# Tuning a minibinder against an MmcQ/YjbR family protein

The target is an MmcQ/YjbR family DNA-binding protein from Fluviicola. Its site is mostly helical, with a hydrophobic patch bordered by polar and charged side chains.

Target sequence: MTDHLLFRNYALSLPEATEEPHFEKNSYRVKKKIFATVSSNEVFFVVKLTDVQQSLFCKWDESACHPVPNKWGLHGWTRVYFEKVGLDFLKDIVKTSYSNVAPKKLVELLHDEK

Starting binder, 75 residues: NDDEDDEEDGEGGTKAGRVRRLRRRLFRALLILVNAMDKAKKDPDAEPLLSTEEMKRVIESMVKIVLAILAILAQ

This is the structural model for those sequences.
């Protein structure tokens, strides 16, 4: 079981990740590109995945996440529910989203979780 | 505690604990393959994340994991 603090701490631990206000949400960015968003009054966060990544994560645990319920879900935007995921799943899906938008040099700096 | 059960019984483990550990390894292998495929589609001129031999090894590992899970569940 995870929460906003665990998510925020992990997202900001990624190389050059920043937190920026985005309307009534916080966005998490690397080189100005968004890899995650969260609202303080929601029980989920959102990441952007490729089609195949989204299929893998959502089919692996259908209670943990699903595409956002609008046209953006067809473009990889995915809700992840804090109470349905463990820390390992959270780290995997956030790191995957980050790696989709971050420069190669920064992705190479990602730490092993051994 | 699931982690404690898995670590304490390195050779046998509870049926559920062994399956959970193997399932987690299978997911990580799948994620490696998916990320390699997506990278190749996004930037076909870049060096691949996995060589052909590395791809074969990941696939072979996944097959072994699936067979191990099936053997445990058949017990």
């Amino acid at each position: 079981m995870t929460d906003h603090l665990l998510f925020r701490n992990y997202a900001l631990s990624l190389p050059e990740a920043t937190e920026e206000p985005h309307f009534e949400k916080n966005s998490y960015r690397v080189k100005k590109k968004i890899f995650a968003t969260v609202s303080s009054n929601e029980v989920f966060f959102v990441v952007k995945l490729t089609d195949v990544q989204q299929s893998l994560f959502c089919k692996w645990d259908e209670s943990a996440c699903h595409p956002v319920p609008n046209k953006w879900g067809l473009h990889g935007w995915t809700r992840v529910y804090f109470e349905k995921v463990g820390l390992d799943f959270l780290k995997d899906i956030v790191k995957t989203s980050y790696s989709n938008v971050a420069p190669k040099k920064l992705v190479e700096l990602l730490h092993d979780e051994k | 505690n699931d982690d404690e059960d898995d670590e304490e019984d390195g050779e046998g483990g509870t049926k559920a604990g062994r399956v959970r550990r193997l399932r987690r390894r299978l997911f990580r292998a799948l994620l490696i393959l998916v990320n390699a495929m997506d990278k190749a589609k996004k930037d076909p001129d870049a060096e691949p994340l996995l060589s052909t031999e590395e791809m074969k090894r990941v696939i072979e590992s996944m097959v072994k994991i699936v067979l191990a899970i099936l053997a445990i569940l058949a017990q």

Nothing here is measured: every structure and outcome is a computational prediction.

The binder starts with helix 1 against the site. Its R23, L26, F27, L30 and L31 cover target L56, F57 and W60, while its R28, N35 and D38 make polar contacts with target D92, Q53 and T50. Each mutant is built from the running best, initially this design, and compared with it.

## R23L and F27M

What happens when leucine and methionine replace an arginine and a phenylalanine in helix 1?

Result: The mutant scores far below the start. Binder R23 lies against target W60 and hydrogen-bonds to its backbone, while binder F27 covers target L56, F57 and W60. The mutant cannot be placed reliably, perhaps because hydrophobicity alone cannot replace a hydrogen bond and an aromatic ring.

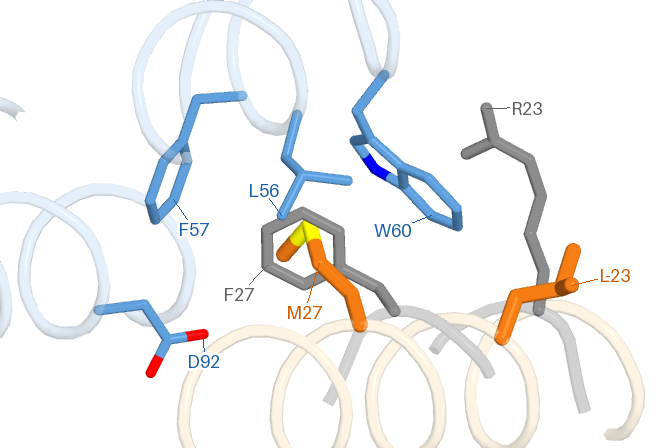
Binder R23L and F27M near target L56, F57 and W60, with old side chains gray, new ones orange and target residues blue. The close-ups each come from a single predicted structure, whose polar contacts are dashed; the discussion ignores those that don't recur across predictions.

## R23I and V34E

How do isoleucine at 23 and glutamate at 34 fare?

Result: This is a far poorer predicted binder, with no dependable pose. Isoleucine lacks arginine's hydrogen-bonding group, and glutamate puts a charge where binder V34 nestles against target V52 and Q53. Either could be responsible.

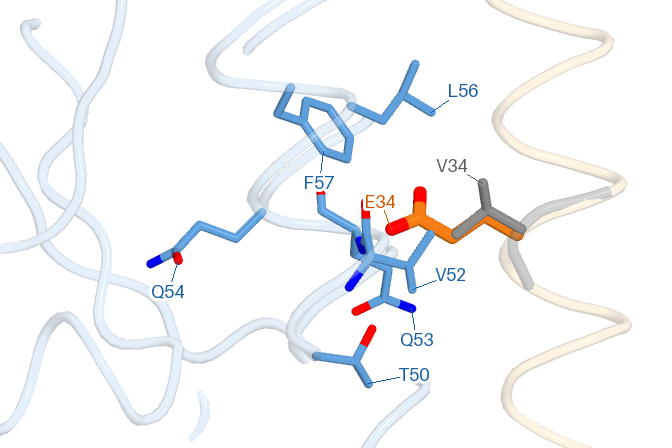
Binder V34E near target V52, Q53 and L56.

## L31Q and V34R

What if two hydrophobic residues in helix 1 become glutamine and arginine?

Result: The pair scores far below the running best. Binder L31 rests on target L56 and F57, and binder V34 on target V52 and Q53. The new pose is uncertain, plausibly because burying polar groups costs them their contact with water.

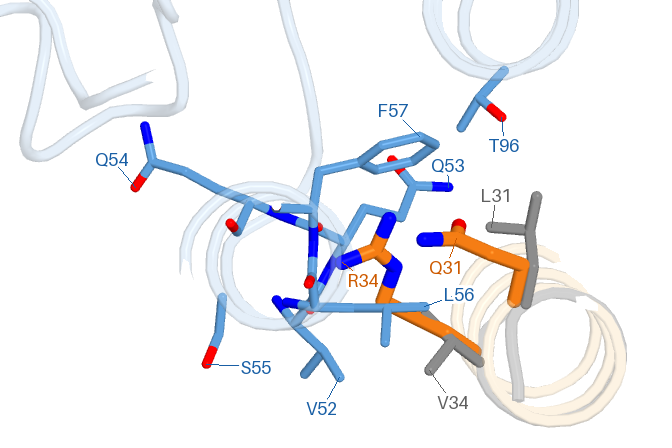
Binder L31Q and V34R near target V52, Q53, L56 and F57.

## L31F and K42W

What do two extra aromatic side chains do in helix 1?

Result: They make a much poorer predicted binder, whose position is unresolved. Binder K42 only grazes target N100, so crowding by the new F31 against target L56 and F57 is a reasonable suspicion, although the tryptophan may also interfere.

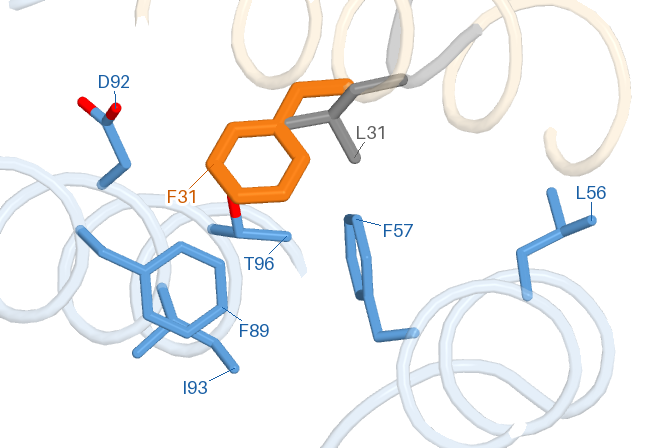
Binder L31F near target L56, F57 and T96.

## R23N and R28N

How does the design respond when two arginines become asparagines?

Result: It scores far below the start and finds no convincing pose. Binder R23 reaches target W60, and binder R28 forms a salt bridge with target D92. Short, neutral asparagine probably supplies neither the reach nor the attraction.

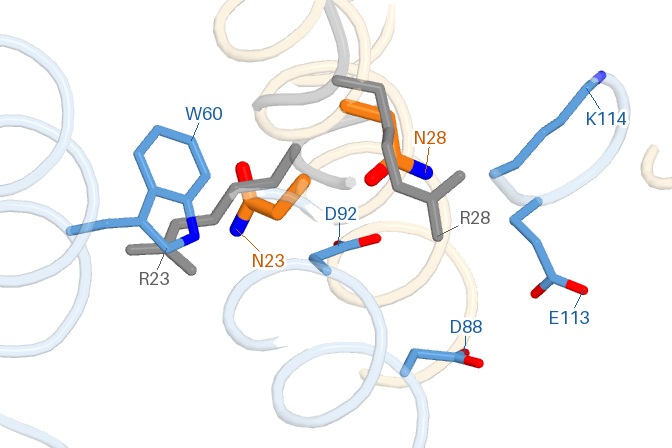
Binder R23N and R28N near target W60, D88 and D92.

## R24M and N35E

What follows from methionine at 24 and glutamate at 35?

Result: The mutant is a far poorer predicted binder, and its contacts cannot be trusted. In the running best, R24 brushes target D88 and N35 hydrogen-bonds to target Q53. Both replacements make helix 1 more negative, which may suit the site's acidic edge badly.

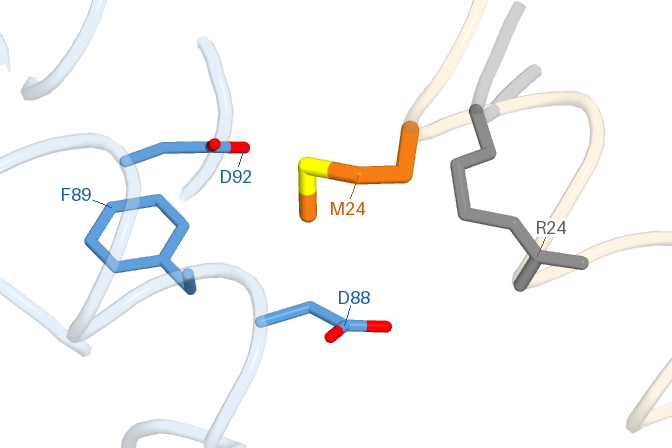
Binder R24M near target D88, F89 and D92.

## L26Y and D38F

How do aromatic rings fare at positions 26 and 38?

Result: Together they score far below the running best, leaving the pose undetermined. Binder L26 touches target W60, and binder D38 hydrogen-bonds to target T50. A phenylalanine side chain cannot make that bond, and tyrosine may be too bulky for leucine's place.

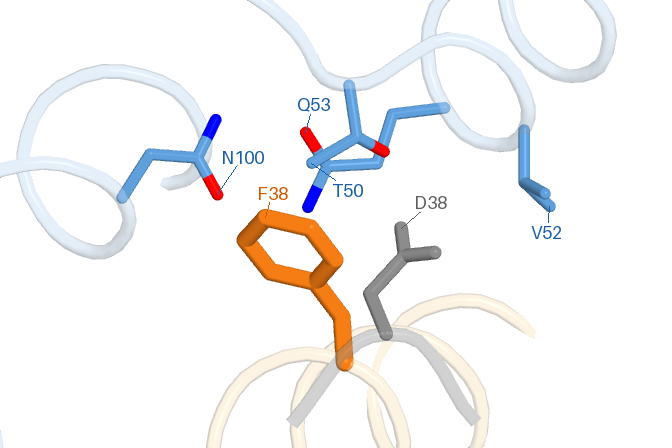
Binder D38F near target T50, Q53 and N100.

## L30G and D38H

What happens with glycine at 30 and histidine at 38?

Result: A much poorer predicted binder emerges, with no reliable placement. Glycine removes the side chain that meets target L56 and W60, and it tends to destabilize helices. Histidine can hydrogen-bond, but may not match aspartate's geometry at target T50.

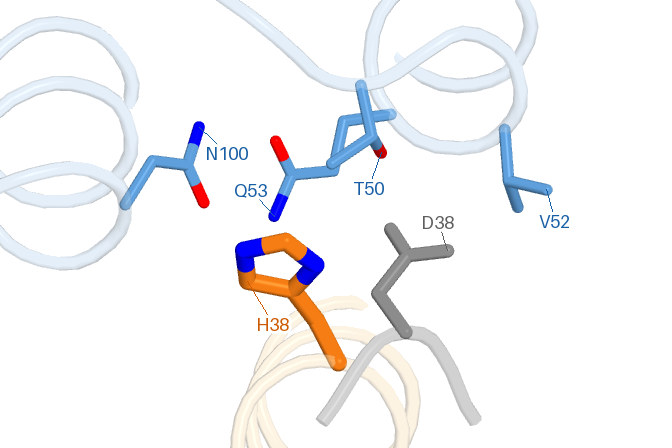
Binder D38H near target T50, V52 and Q53.

## K64D and L67H

What happens when aspartate and histidine enter helix 2?

Result: The mutant scores above the start and becomes the running best, so both replacements carry forward. Neither position holds a consistent target contact before or after, so the contacts do not explain the gain.

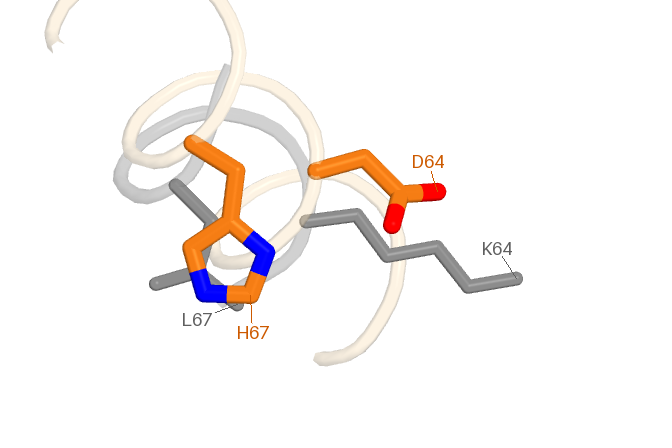
Binder K64D and L67H, with no target residue near enough to draw.

## D2E and D38T

How does glutamate in the opening loop combine with threonine in helix 1?

Result: The combination is a poorer predicted binder. Binder position 2 has no lasting target contact in either form. Binder T38 only skims target T50 and Q53, losing aspartate's hydrogen bond to T50. That loss may outweigh a new contact between binder V34 and target L56.

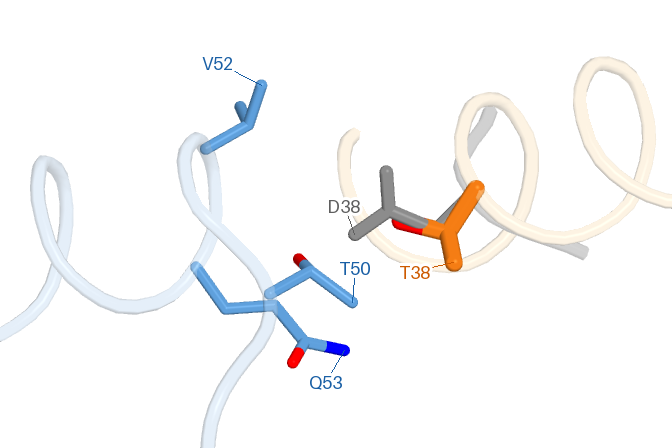
Binder D38T near target T50, V52 and Q53.

## R23M and R28N

What if methionine takes position 23, alongside asparagine at 28?

Result: This mutant scores far below the running best and has no trustworthy pose. Methionine might mimic the way binder R23 leans on target W60, but asparagine cannot keep the salt bridge to target D92. Their effects cannot be separated.

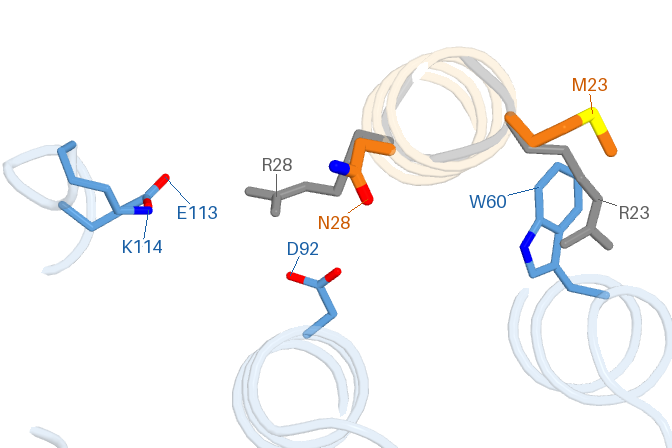
Binder R23M and R28N near target W60 and D92.

## L30S and L31N

What comes of exchanging neighboring leucines for serine and asparagine?

Result: The exchange gives a far poorer predicted binder, with its placement in doubt. Together the binder's leucines cover target L56, F57 and W60, a patch that small polar side chains probably shield poorly.

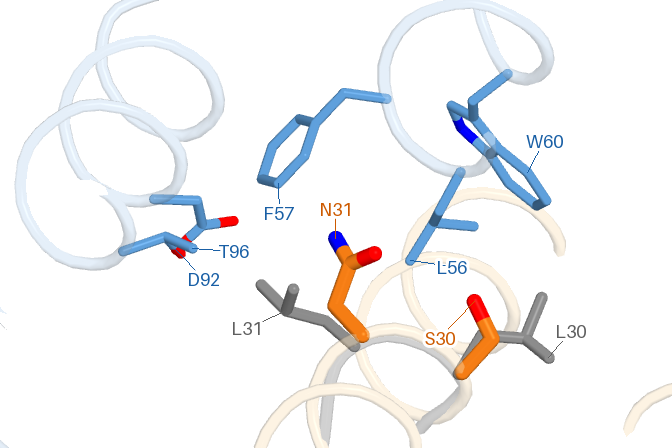
Binder L30S and L31N near target L56, F57 and W60.

## L31V and V34Q

How do valine at 31 and glutamine at 34 perform?

Result: They score far below the running best, and no clear pose emerges. Valine may be too short to reach target L56 and F57 as leucine does, while glutamine replaces a nonpolar neighbor of target V52 with a polar one.

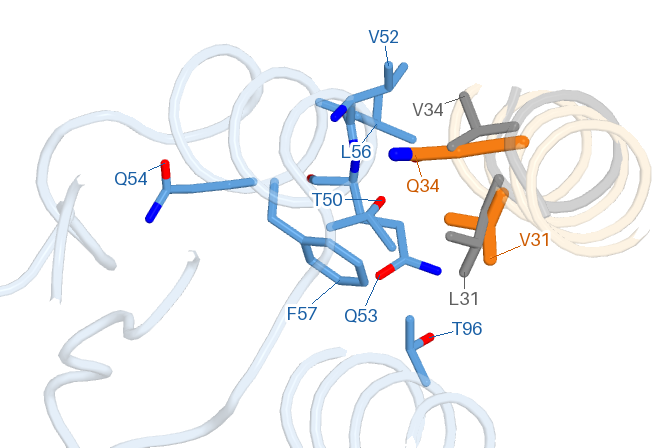
Binder L31V and V34Q near target V52, Q53, L56 and F57.

## D38I and K42Q

What if two charged residues in helix 1 become isoleucine and glutamine?

Result: The mutant scores below the running best. Binder I38 rests against target T50 and Q53 but lacks the hydrogen bond to T50. Binder Q42 loses lysine's bond to the target N100 backbone and merely grazes T50, while binder V34 loses contact with target Q53. The new packing apparently does not repay these losses.

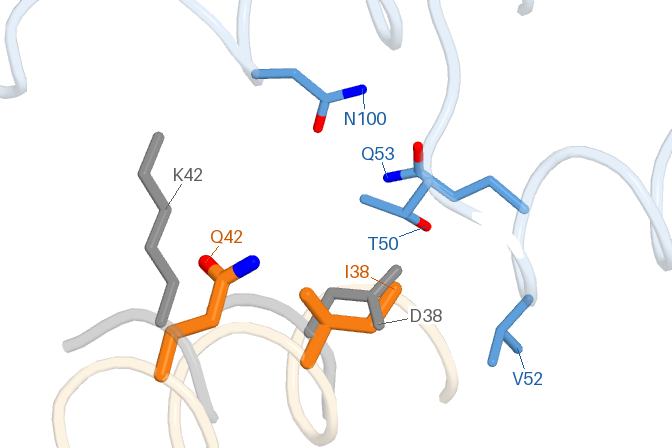
Binder D38I and K42Q near target T50, Q53 and N100.

## R28I and N35S

What do isoleucine at 28 and serine at 35 produce?

Result: They produce a much poorer predicted binder, without a settled pose. Isoleucine cannot form the salt bridge to target D92, and serine may be too short to keep asparagine's hydrogen bond to target Q53.

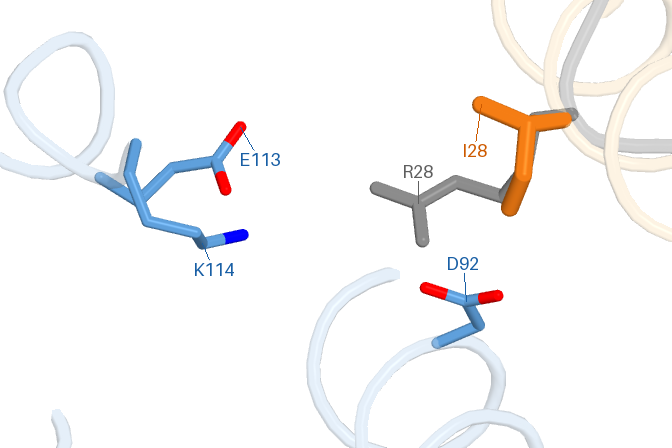
Binder R28I near target D92, E113 and K114.

## T52V and I69V

What comes of placing two valines in helix 2?

Result: The mutant scores far above the running best, and both replacements are kept. Binder V52 now sits against target D51, whereas threonine has no consistent contact; binder position 69 has none either way. The pose shifts: binder M55 and K56 meet target V52, binder V34 gains target L56, and binder L26 leaves target W60. Closer engagement of helix 2 may explain the gain, but neither replacement is tested alone.

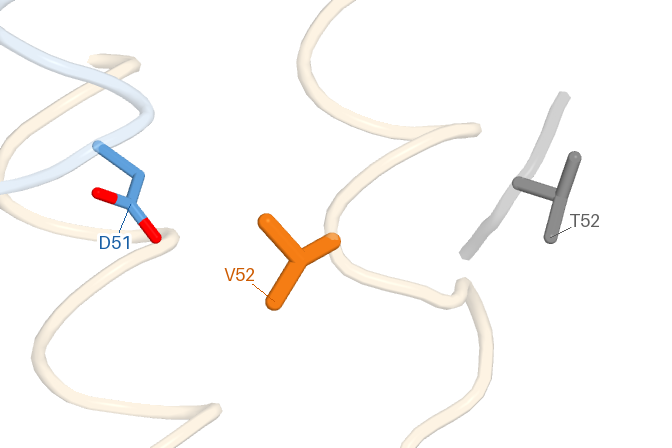
Binder T52V near target D51.

## The overall best: T52V, K64D, L67H and I69V

Its sequence: NDDEDDEEDGEGGTKAGRVRRLRRRLFRALLILVNAMDKAKKDPDAEPLLSVEEMKRVIESMVDIVHAVLAILAQ

This design is a far better predicted binder than the start, with a confidently modelled interface spanning both helices. Binder D64 now forms a salt bridge with target K59, and binder H67 lies against target W60 and hydrogen-bonds to its backbone. Neither contact is established when those replacements first appear.

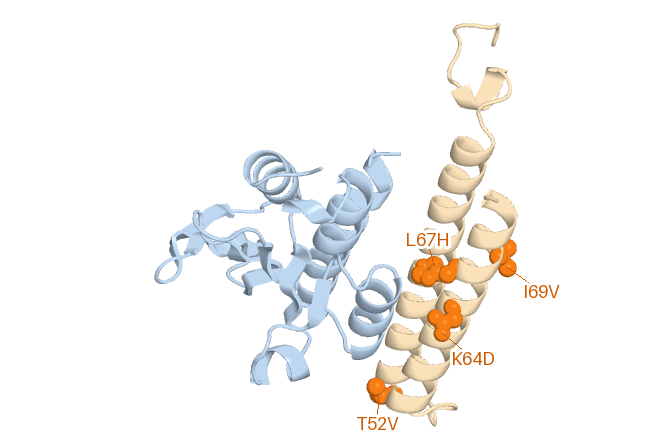
The whole final complex, with the target pale blue, the binder pale orange and side chains that differ from the start as orange spheres.

## What this target wants

Because the replacements come in pairs, preferences at single positions are inferences. The predictions favor a hydrophobic center: binder F27, L30, L31 and V34 across target V52, L56, F57 and W60, joined by binder M55, I59, V63 and V66 from helix 2. Binder V52 adds a small nonpolar contact with target D51.

Around this center, they favor complementary charges and hydrogen bonds: binder R24 and R28 for target D88 and D92, binder N35 and D38 for target Q53 and T50, and binder E60 and D64 for target S55 and K59. Binder R23 and H67 both lie against target W60.

The predictions disfavor mutants that shrink, enlarge or add polarity to helix 1's hydrophobic center, remove its contacting arginines, or replace binder N35 or D38. They favor keeping that face intact and seeking gains in helix 2.